# Side-chain substitutions in a nanobody against a DUF5615 domain-containing protein

Target, a DUF5615 domain-containing protein from Cyanobacteriota: MSAIRLYIDEDSMDKDLIRALRARNVDVITVLETETEGQLDEEQLNLATSQNRVLYSHNIADFCQLHTEFIAEGKTHAGIALLSQDYSIGEQLRAILGLIATKTAEEMQNQLEFLSKYLRNG

Starting nanobody, numbered sequentially along the chain: QVQLVESGGGLVQPGGSLRLSCAASGFTFSSYMMNWYRQVPGQGLEWVTSINTDGGTAYADSVKGRFTVSRDNPKSTVSLQMNSLKPEDTGVYYCMALKNYGGSEPHWGQGTQVTVSS

Predicted starting complex, target first:
Amino acid sequence: MSAIRLYIDEDSMDKDLIRALRARNVDVITVLETETEGQLDEEQLNLATSQNRVLYSHNIADFCQLHTEFIAEGKTHAGIALLSQDYSIGEQLRAILGLIATKTAEEMQNQLEFLSKYLRNG
Amino acid sequence: QVQLVESGGGLVQPGGSLRLSCAASGFTFSSYMMNWYRQVPGQGLEWVTSINTDGGTAYADSVKGRFTVSRDNPKSTVSLQMNSLKPEDTGVYYCMALKNYGGSEPHWGQGTQVTVSS
């Protein structure tokens, strides 16, 4: 069983989030580090998948739709983790760490997760 | 035999509320992500909301704060509470079930009409 490794898409990049994740020894890569801009969502998902990374994104509707299409077409991906950008960086960090603490990379295969579940305190 | 049957649609005034229900049979409901889509006349299907097997939810920006999705696994139902309805919410609402790993065809209901008009 392997720890989750992340890919953060272009619209979800935040320097403070990335720094905080890396300070916690989370293996994370961004679209900026691939030196590609304006990639389609499918291209980013395929790139993340080729590196066995879970894609983290704020583009919830687009990736929900893309996930449905992948599953229906028999395509595979390494996982999609979604959270609204309306959450603070601290909340985004907590949600991501919650996912990593509860799921393995293998358990994320072809899975779509809504990370808001990790932020509900009652 | 797999079935998804939506109910609860109707005619409502702007600002009103409706509660849609989708009753499922013929598959292991608790293993499926449940989804609501809508068909606005002259447009393709629009994703509205999803609720995953673990209860996690997400909403389209256009309905966030107004719509609430829930599931009752013992009763094999998913529900959509729609508040503060607007004319642009008019459409046919479809329930869709997707098993959250590859090769699985989505299961679709036949839809229920929601009309928001004064």

All structures and binding effects described here are computed, not measured.

## Trial 1. p.Asp54Glu

Binder Asp54, in CDR2, forms a salt bridge with target Lys117 and lies near the like-charged Glu113. Computationally, the p.Asp54Glu variant binds less favorably than the starting design, which remains the current lead. No reliable binding arrangement emerges. Because the charge is conserved, the extra methylene may misplace the carboxylate between these neighbors.

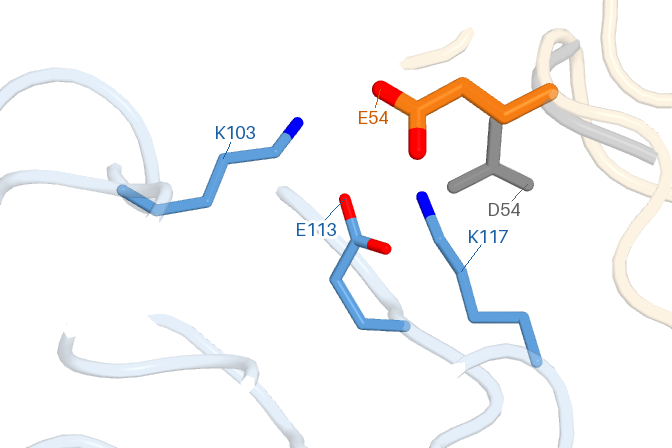
The p.Asp54Glu variant is overlaid on the earlier pose near target Lys103, Glu113 and Lys117, with the old side chain gray, the new one orange and target residues blue. These views use one predicted model apiece and draw its polar contacts as dashes; the text follows the consensus of the predictions, so the two can differ.

## Trial 2. p.Ser50Met

Ser50, in the binder's CDR2, rests against target Phe114. The prediction for p.Ser50Met is impaired binding. The variant's placement is uncertain. Methionine often suits an aromatic partner, but there may be too little room here.

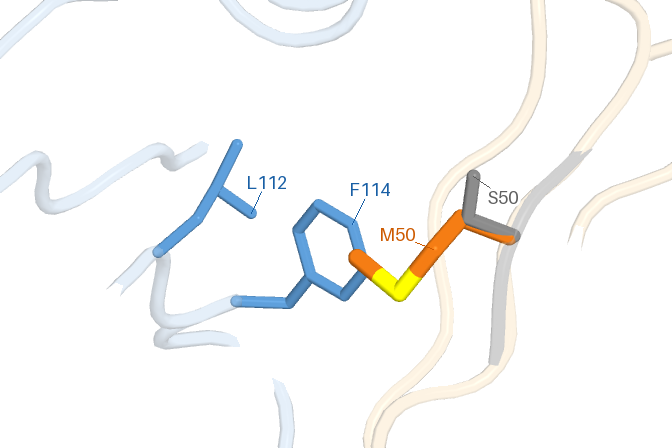
The p.Ser50Met variant is overlaid on the earlier pose beside target Leu112 and Phe114.

## Trial 3. p.Pro106Leu

Binder Pro106, in CDR3, contacts Ala72 on a target helix. The p.Pro106Leu variant's predicted engagement intensifies greatly, making it the current lead.

Leucine reaches target Ile71 as well as Ala72, plausibly covering more of this nonpolar patch. Elsewhere, binder Tyr37 gains a hydrogen bond to target Thr68, and binder Trp47 and Leu98 gain contacts with target Gln65 and His67, respectively. Binder Asn52 loses contact with target Phe114.

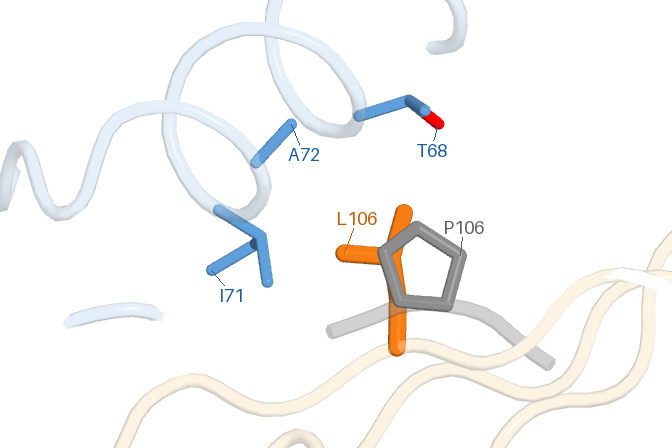
The p.Pro106Leu substitution is shown with target Thr68, Ile71 and Ala72.

## Trial 4. p.Gly56Leu + p.Leu98Glu + p.Ser104Gly

Binder Gly56, in CDR2, grazes target Phe114. In CDR3, Leu98 lies against target His67, Thr68 and Ile71, and Ser104 against Ile71. Computationally, the triple variant binds far less favorably than the current lead.

No dependable structure results. Burying glutamate against a largely nonpolar surface is a plausible cost, but the three effects cannot be separated.

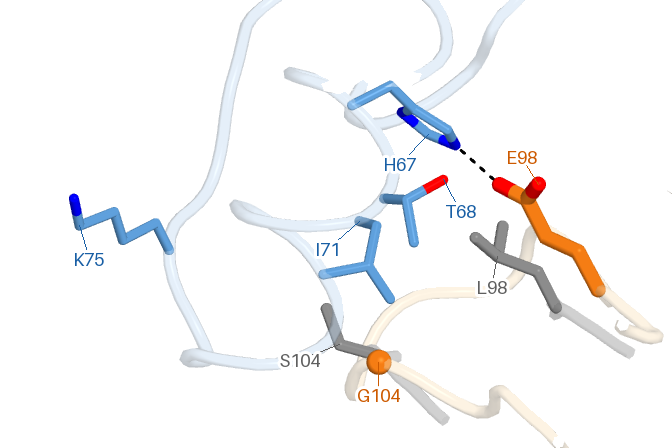
The p.Leu98Glu and p.Ser104Gly substitutions are shown with target His67, Thr68, Ile71 and Lys75.

## Trial 5. p.Asp54Arg

Binder Asp54 still pairs with target Lys117, close to Glu113. The model indicates severely impaired binding for p.Asp54Arg and leaves the arrangement unresolved. Arginine might complement Glu113, but it forfeits the salt bridge and faces a positive lysine. Together with trial 1, this suggests that both charge and length matter.

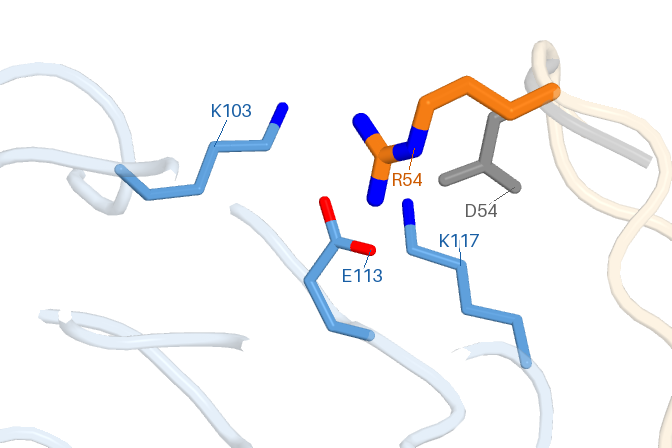
The p.Asp54Arg variant is overlaid on the earlier pose near target Lys103, Glu113 and Lys117.

## Trial 6. p.Gly56Glu

Binder Gly56 makes only glancing contact with target Phe114. The p.Gly56Glu variant's predicted engagement remains about steady, and the substitution is not retained.

Glutamate contacts target Phe114, Ser116 and Lys117, hydrogen-bonds to Ser116 and forms a salt bridge with Arg120. The costs of desolvating a charge and losing glycine's backbone freedom may offset these additions.

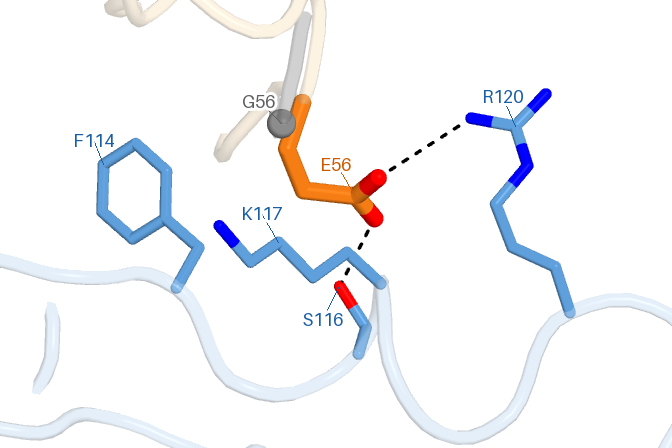
The p.Gly56Glu substitution is shown with target Phe114, Ser116, Lys117 and Arg120.

## Trial 7. p.Tyr101Asn

Tyr101, in the binder's CDR3, only brushes target Gln111. Computationally, the p.Tyr101Asn variant binds comparably to the current lead, which stays in place. Asparagine makes the same marginal contact, suggesting that the ring contributes little.

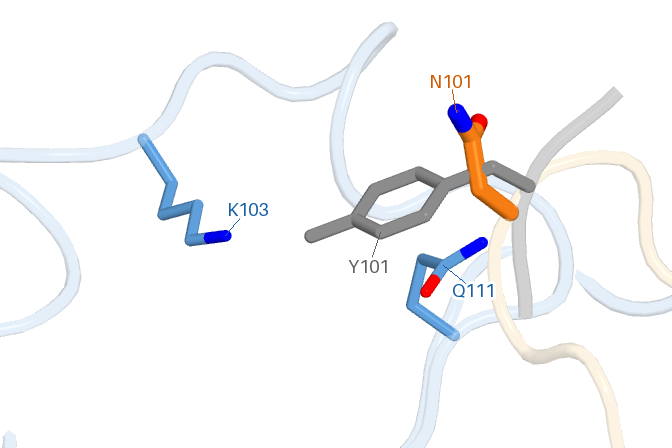
The p.Tyr101Asn substitution is shown with target Lys103 and Gln111.

## Trial 8. p.Asn100Met

Binder Asn100, in CDR3, hydrogen-bonds to target His67 and, through its backbone, to Gln111, against which it also rests. The prediction for p.Asn100Met is impaired binding.

Methionine touches both residues but makes neither hydrogen bond, and binder Leu98 loses contact with target His67. The site appears to prefer a polar side chain.

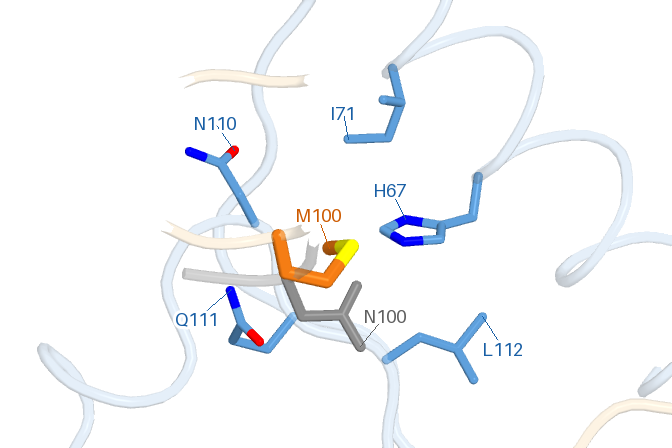
The p.Asn100Met substitution is shown with target His67, Ile71, Asn110, Gln111 and Leu112.

## Trial 9. p.Thr57Leu

Binder Thr57, in CDR2, skims target Phe114 and Ser116. The p.Thr57Leu variant's predicted engagement intensifies, and it becomes the current lead.

Leucine is just as peripheral, while binder Met33, in CDR1, shifts from target Phe114 to Leu112. The benefit may be indirect, since the contacts at position 57 do not explain it.

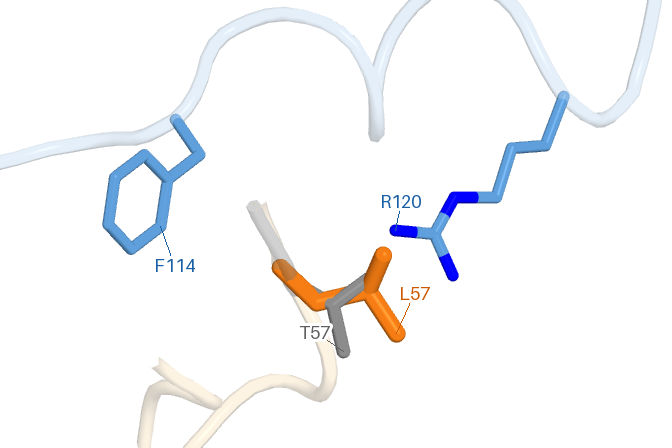
The p.Thr57Leu substitution is shown with target Phe114 and Arg120.

## Trial 10. p.Asp54Glu + p.Gly56Glu + p.Tyr101Arg

In the current lead, binder Asp54 pairs with target Lys117, Gly56 grazes target Phe114 and Lys117, and Tyr101 now rests against target Gln111. Computationally, the triple variant binds far less favorably.

Binder Glu54 keeps the salt bridge, while Glu56 bonds to the backbone of target Lys117 and pairs with Arg120. Binder Arg101, however, approaches the like-charged target Lys103. Binder Asn52 loses its hydrogen bond to the target Leu112 backbone, and binder Trp47 its contact with target Gln65, although binder Met33 and Tyr37 gain packing. Repulsion and the lost bond may both contribute, but no single substitution can be assigned the decline.

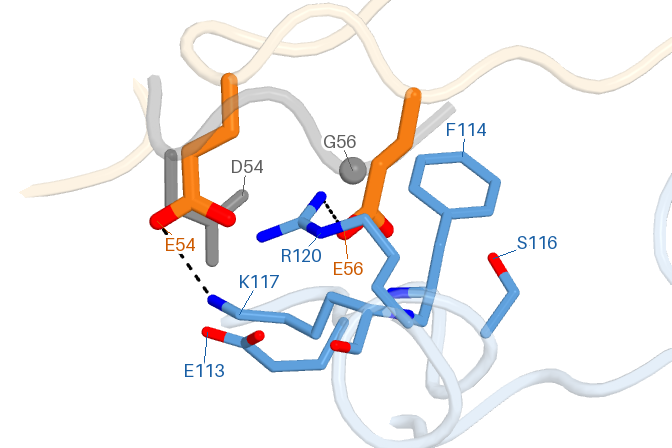
The p.Gly56Glu and p.Asp54Glu substitutions are shown with target Glu113, Phe114, Ser116, Lys117 and Arg120.

## Trial 11. p.Gly56Glu

Binder Gly56, at the fringe of target Phe114 and Lys117, is now replaced alone, with Leu57 beside it. The model indicates impaired binding for p.Gly56Glu.

Glutamate recovers its trial 6 contacts, and binder Tyr37 adds packing against target Thr68, so the contacts do not explain the decline. The substitution's effect appears to depend on its neighbor, perhaps through loop conformation.

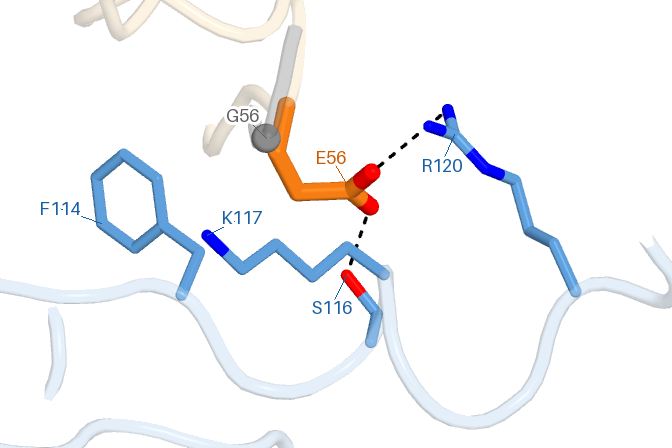
The p.Gly56Glu substitution, in the Leu57 background, is shown with target Phe114, Ser116, Lys117 and Arg120.

## Trial 12. p.Asn52Trp

Binder Asn52, in CDR2, hydrogen-bonds to the backbone of Leu112 in a target strand. The p.Asn52Trp variant's predicted engagement fades sharply, and its position cannot be assigned reliably. The bulky indole probably cannot reproduce the small amide's bond and may crowd the strand.

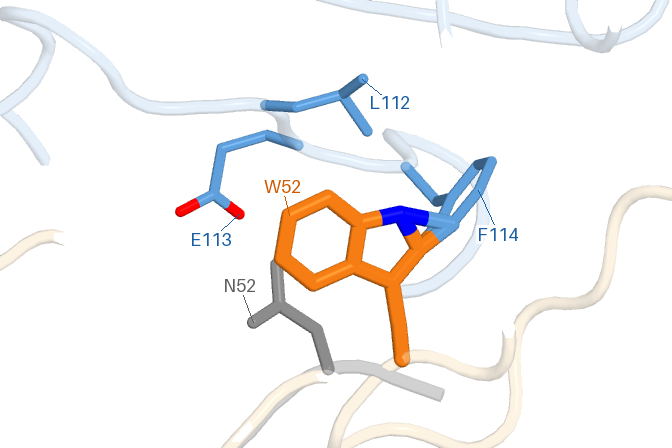
The p.Asn52Trp substitution is shown with target Leu112, Glu113 and Phe114.

## Trial 13. p.Asn100Ser + p.Tyr101Ala + p.Gly103Ile

In the binder's CDR3, Asn100 bonds to target His67 and Gln111, Tyr101 lies against Gln111, and Gly103 has no persistent partner. Computationally, the triple variant binds more favorably and becomes the current lead.

Binder Ser100 gives up the His67 bond but keeps the backbone bond to target Gln111, adds hydrogen bonds to Gln111 and the Asn110 backbone, and contacts Ile71 and Asn110. Binder Ala101 only brushes target Gln111, and Ile103 makes no lasting contact. Serine's bonds offer a plausible explanation consistent with trial 8, although its contribution is not isolated.

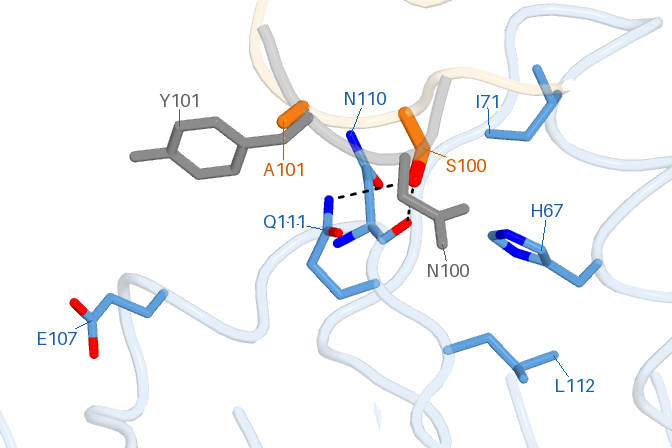
The p.Asn100Ser and p.Tyr101Ala substitutions are shown with target His67, Ile71, Glu107, Asn110, Gln111 and Leu112.

## Trial 14. p.Ala58Phe

Binder Ala58, in CDR2, sits against target Phe114. The prediction for p.Ala58Phe is severely impaired binding, with no well-defined complex. A space that suits a methyl group is probably too tight for a ring.

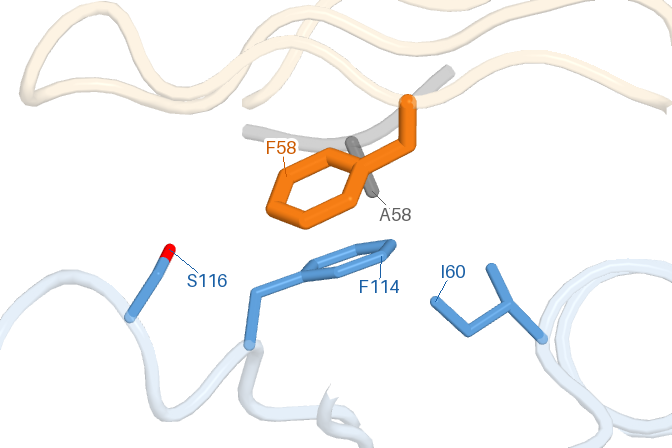
The p.Ala58Phe substitution is shown with target Ile60, Phe114 and Ser116.

## Trial 15. p.Leu57Tyr

Binder Leu57 lightly touches target Phe114 and Ser116. The p.Leu57Tyr variant's predicted engagement remains about steady, so leucine stays. Tyrosine is equally peripheral, though binder Asn52 regains contact with target Phe114. This position probably has room for varied large side chains.

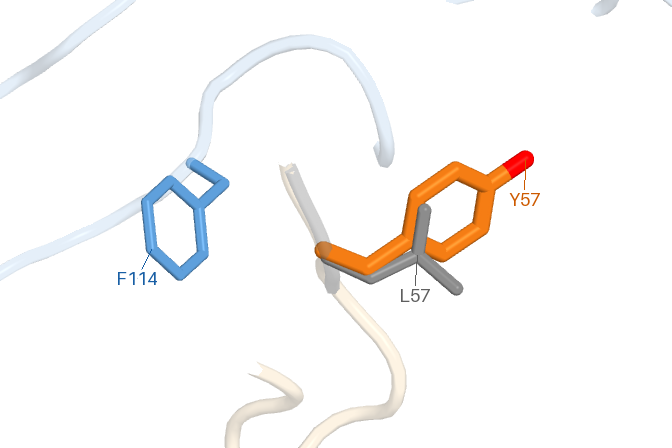
The p.Leu57Tyr substitution is shown with target Phe114.

## Trial 16. p.Ser50Arg

Binder Ser50 still abuts target Phe114. Computationally, the p.Ser50Arg variant binds far less favorably than the current lead, and its placement is uncertain. As with methionine, length is the likely problem, perhaps compounded by a buried charge.

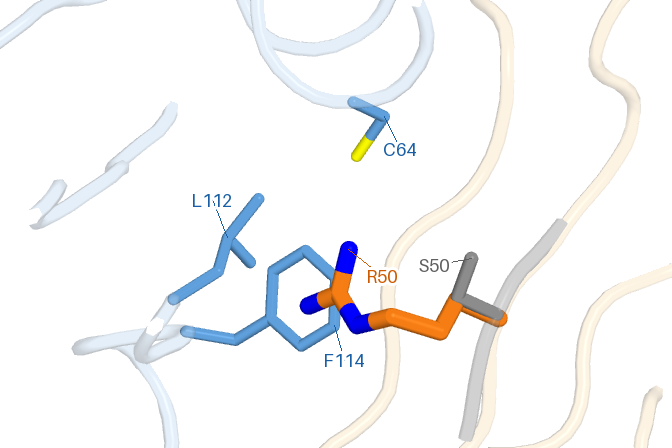
The p.Ser50Arg variant is overlaid on the earlier pose near target Cys64, Leu112 and Phe114.

## The final design and the target's preferences

The best design carries p.Thr57Leu + p.Asn100Ser + p.Tyr101Ala + p.Gly103Ile + p.Pro106Leu. Its interface is modelled with confidence, and its predicted binding far exceeds that of the starting design.

Final nanobody: QVQLVESGGGLVQPGGSLRLSCAASGFTFSSYMMNWYRQVPGQGLEWVTSINTDGGLAYADSVKGRFTVSRDNPKSTVSLQMNSLKPEDTGVYYCMALKSAGISELHWGQGTQVTVSS

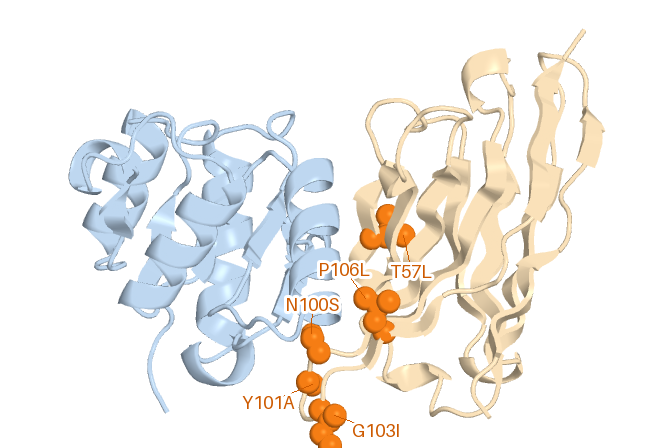
The final complex shows the target in pale blue, the binder in pale orange and the side chains that differ from the start as orange spheres.

Along the target's helical face, the predictions favor nonpolar coverage: binder Leu106 on target Ile71 and Ala72, alongside binder Met96 and Leu98 around target Thr68. The binder's framework contributes too, with Trp47 spanning target Ile60, Ala61, Cys64 and Gln65, and Tyr37 bonding to target Thr68.

Along the target strand, they favor small binder residues at 50 and 58 against target Phe114, binder Asn52 at the target Leu112 backbone, and a small hydrogen-bonding residue at binder position 100 near target Asn110 and Gln111. Binder Asp54 is the preferred partner for target Lys117. At the margin, leucine or tyrosine suits binder position 57, and position 101 needs no ring.

The predictions disfavor bulk at binder positions 50, 52 and 58, lengthening or charge reversal at 54, and methionine at 100. Charges at 98 and 101 are suspect, though tested only in combination, and glutamate at 56 brings no predicted benefit despite its extra salt bridge.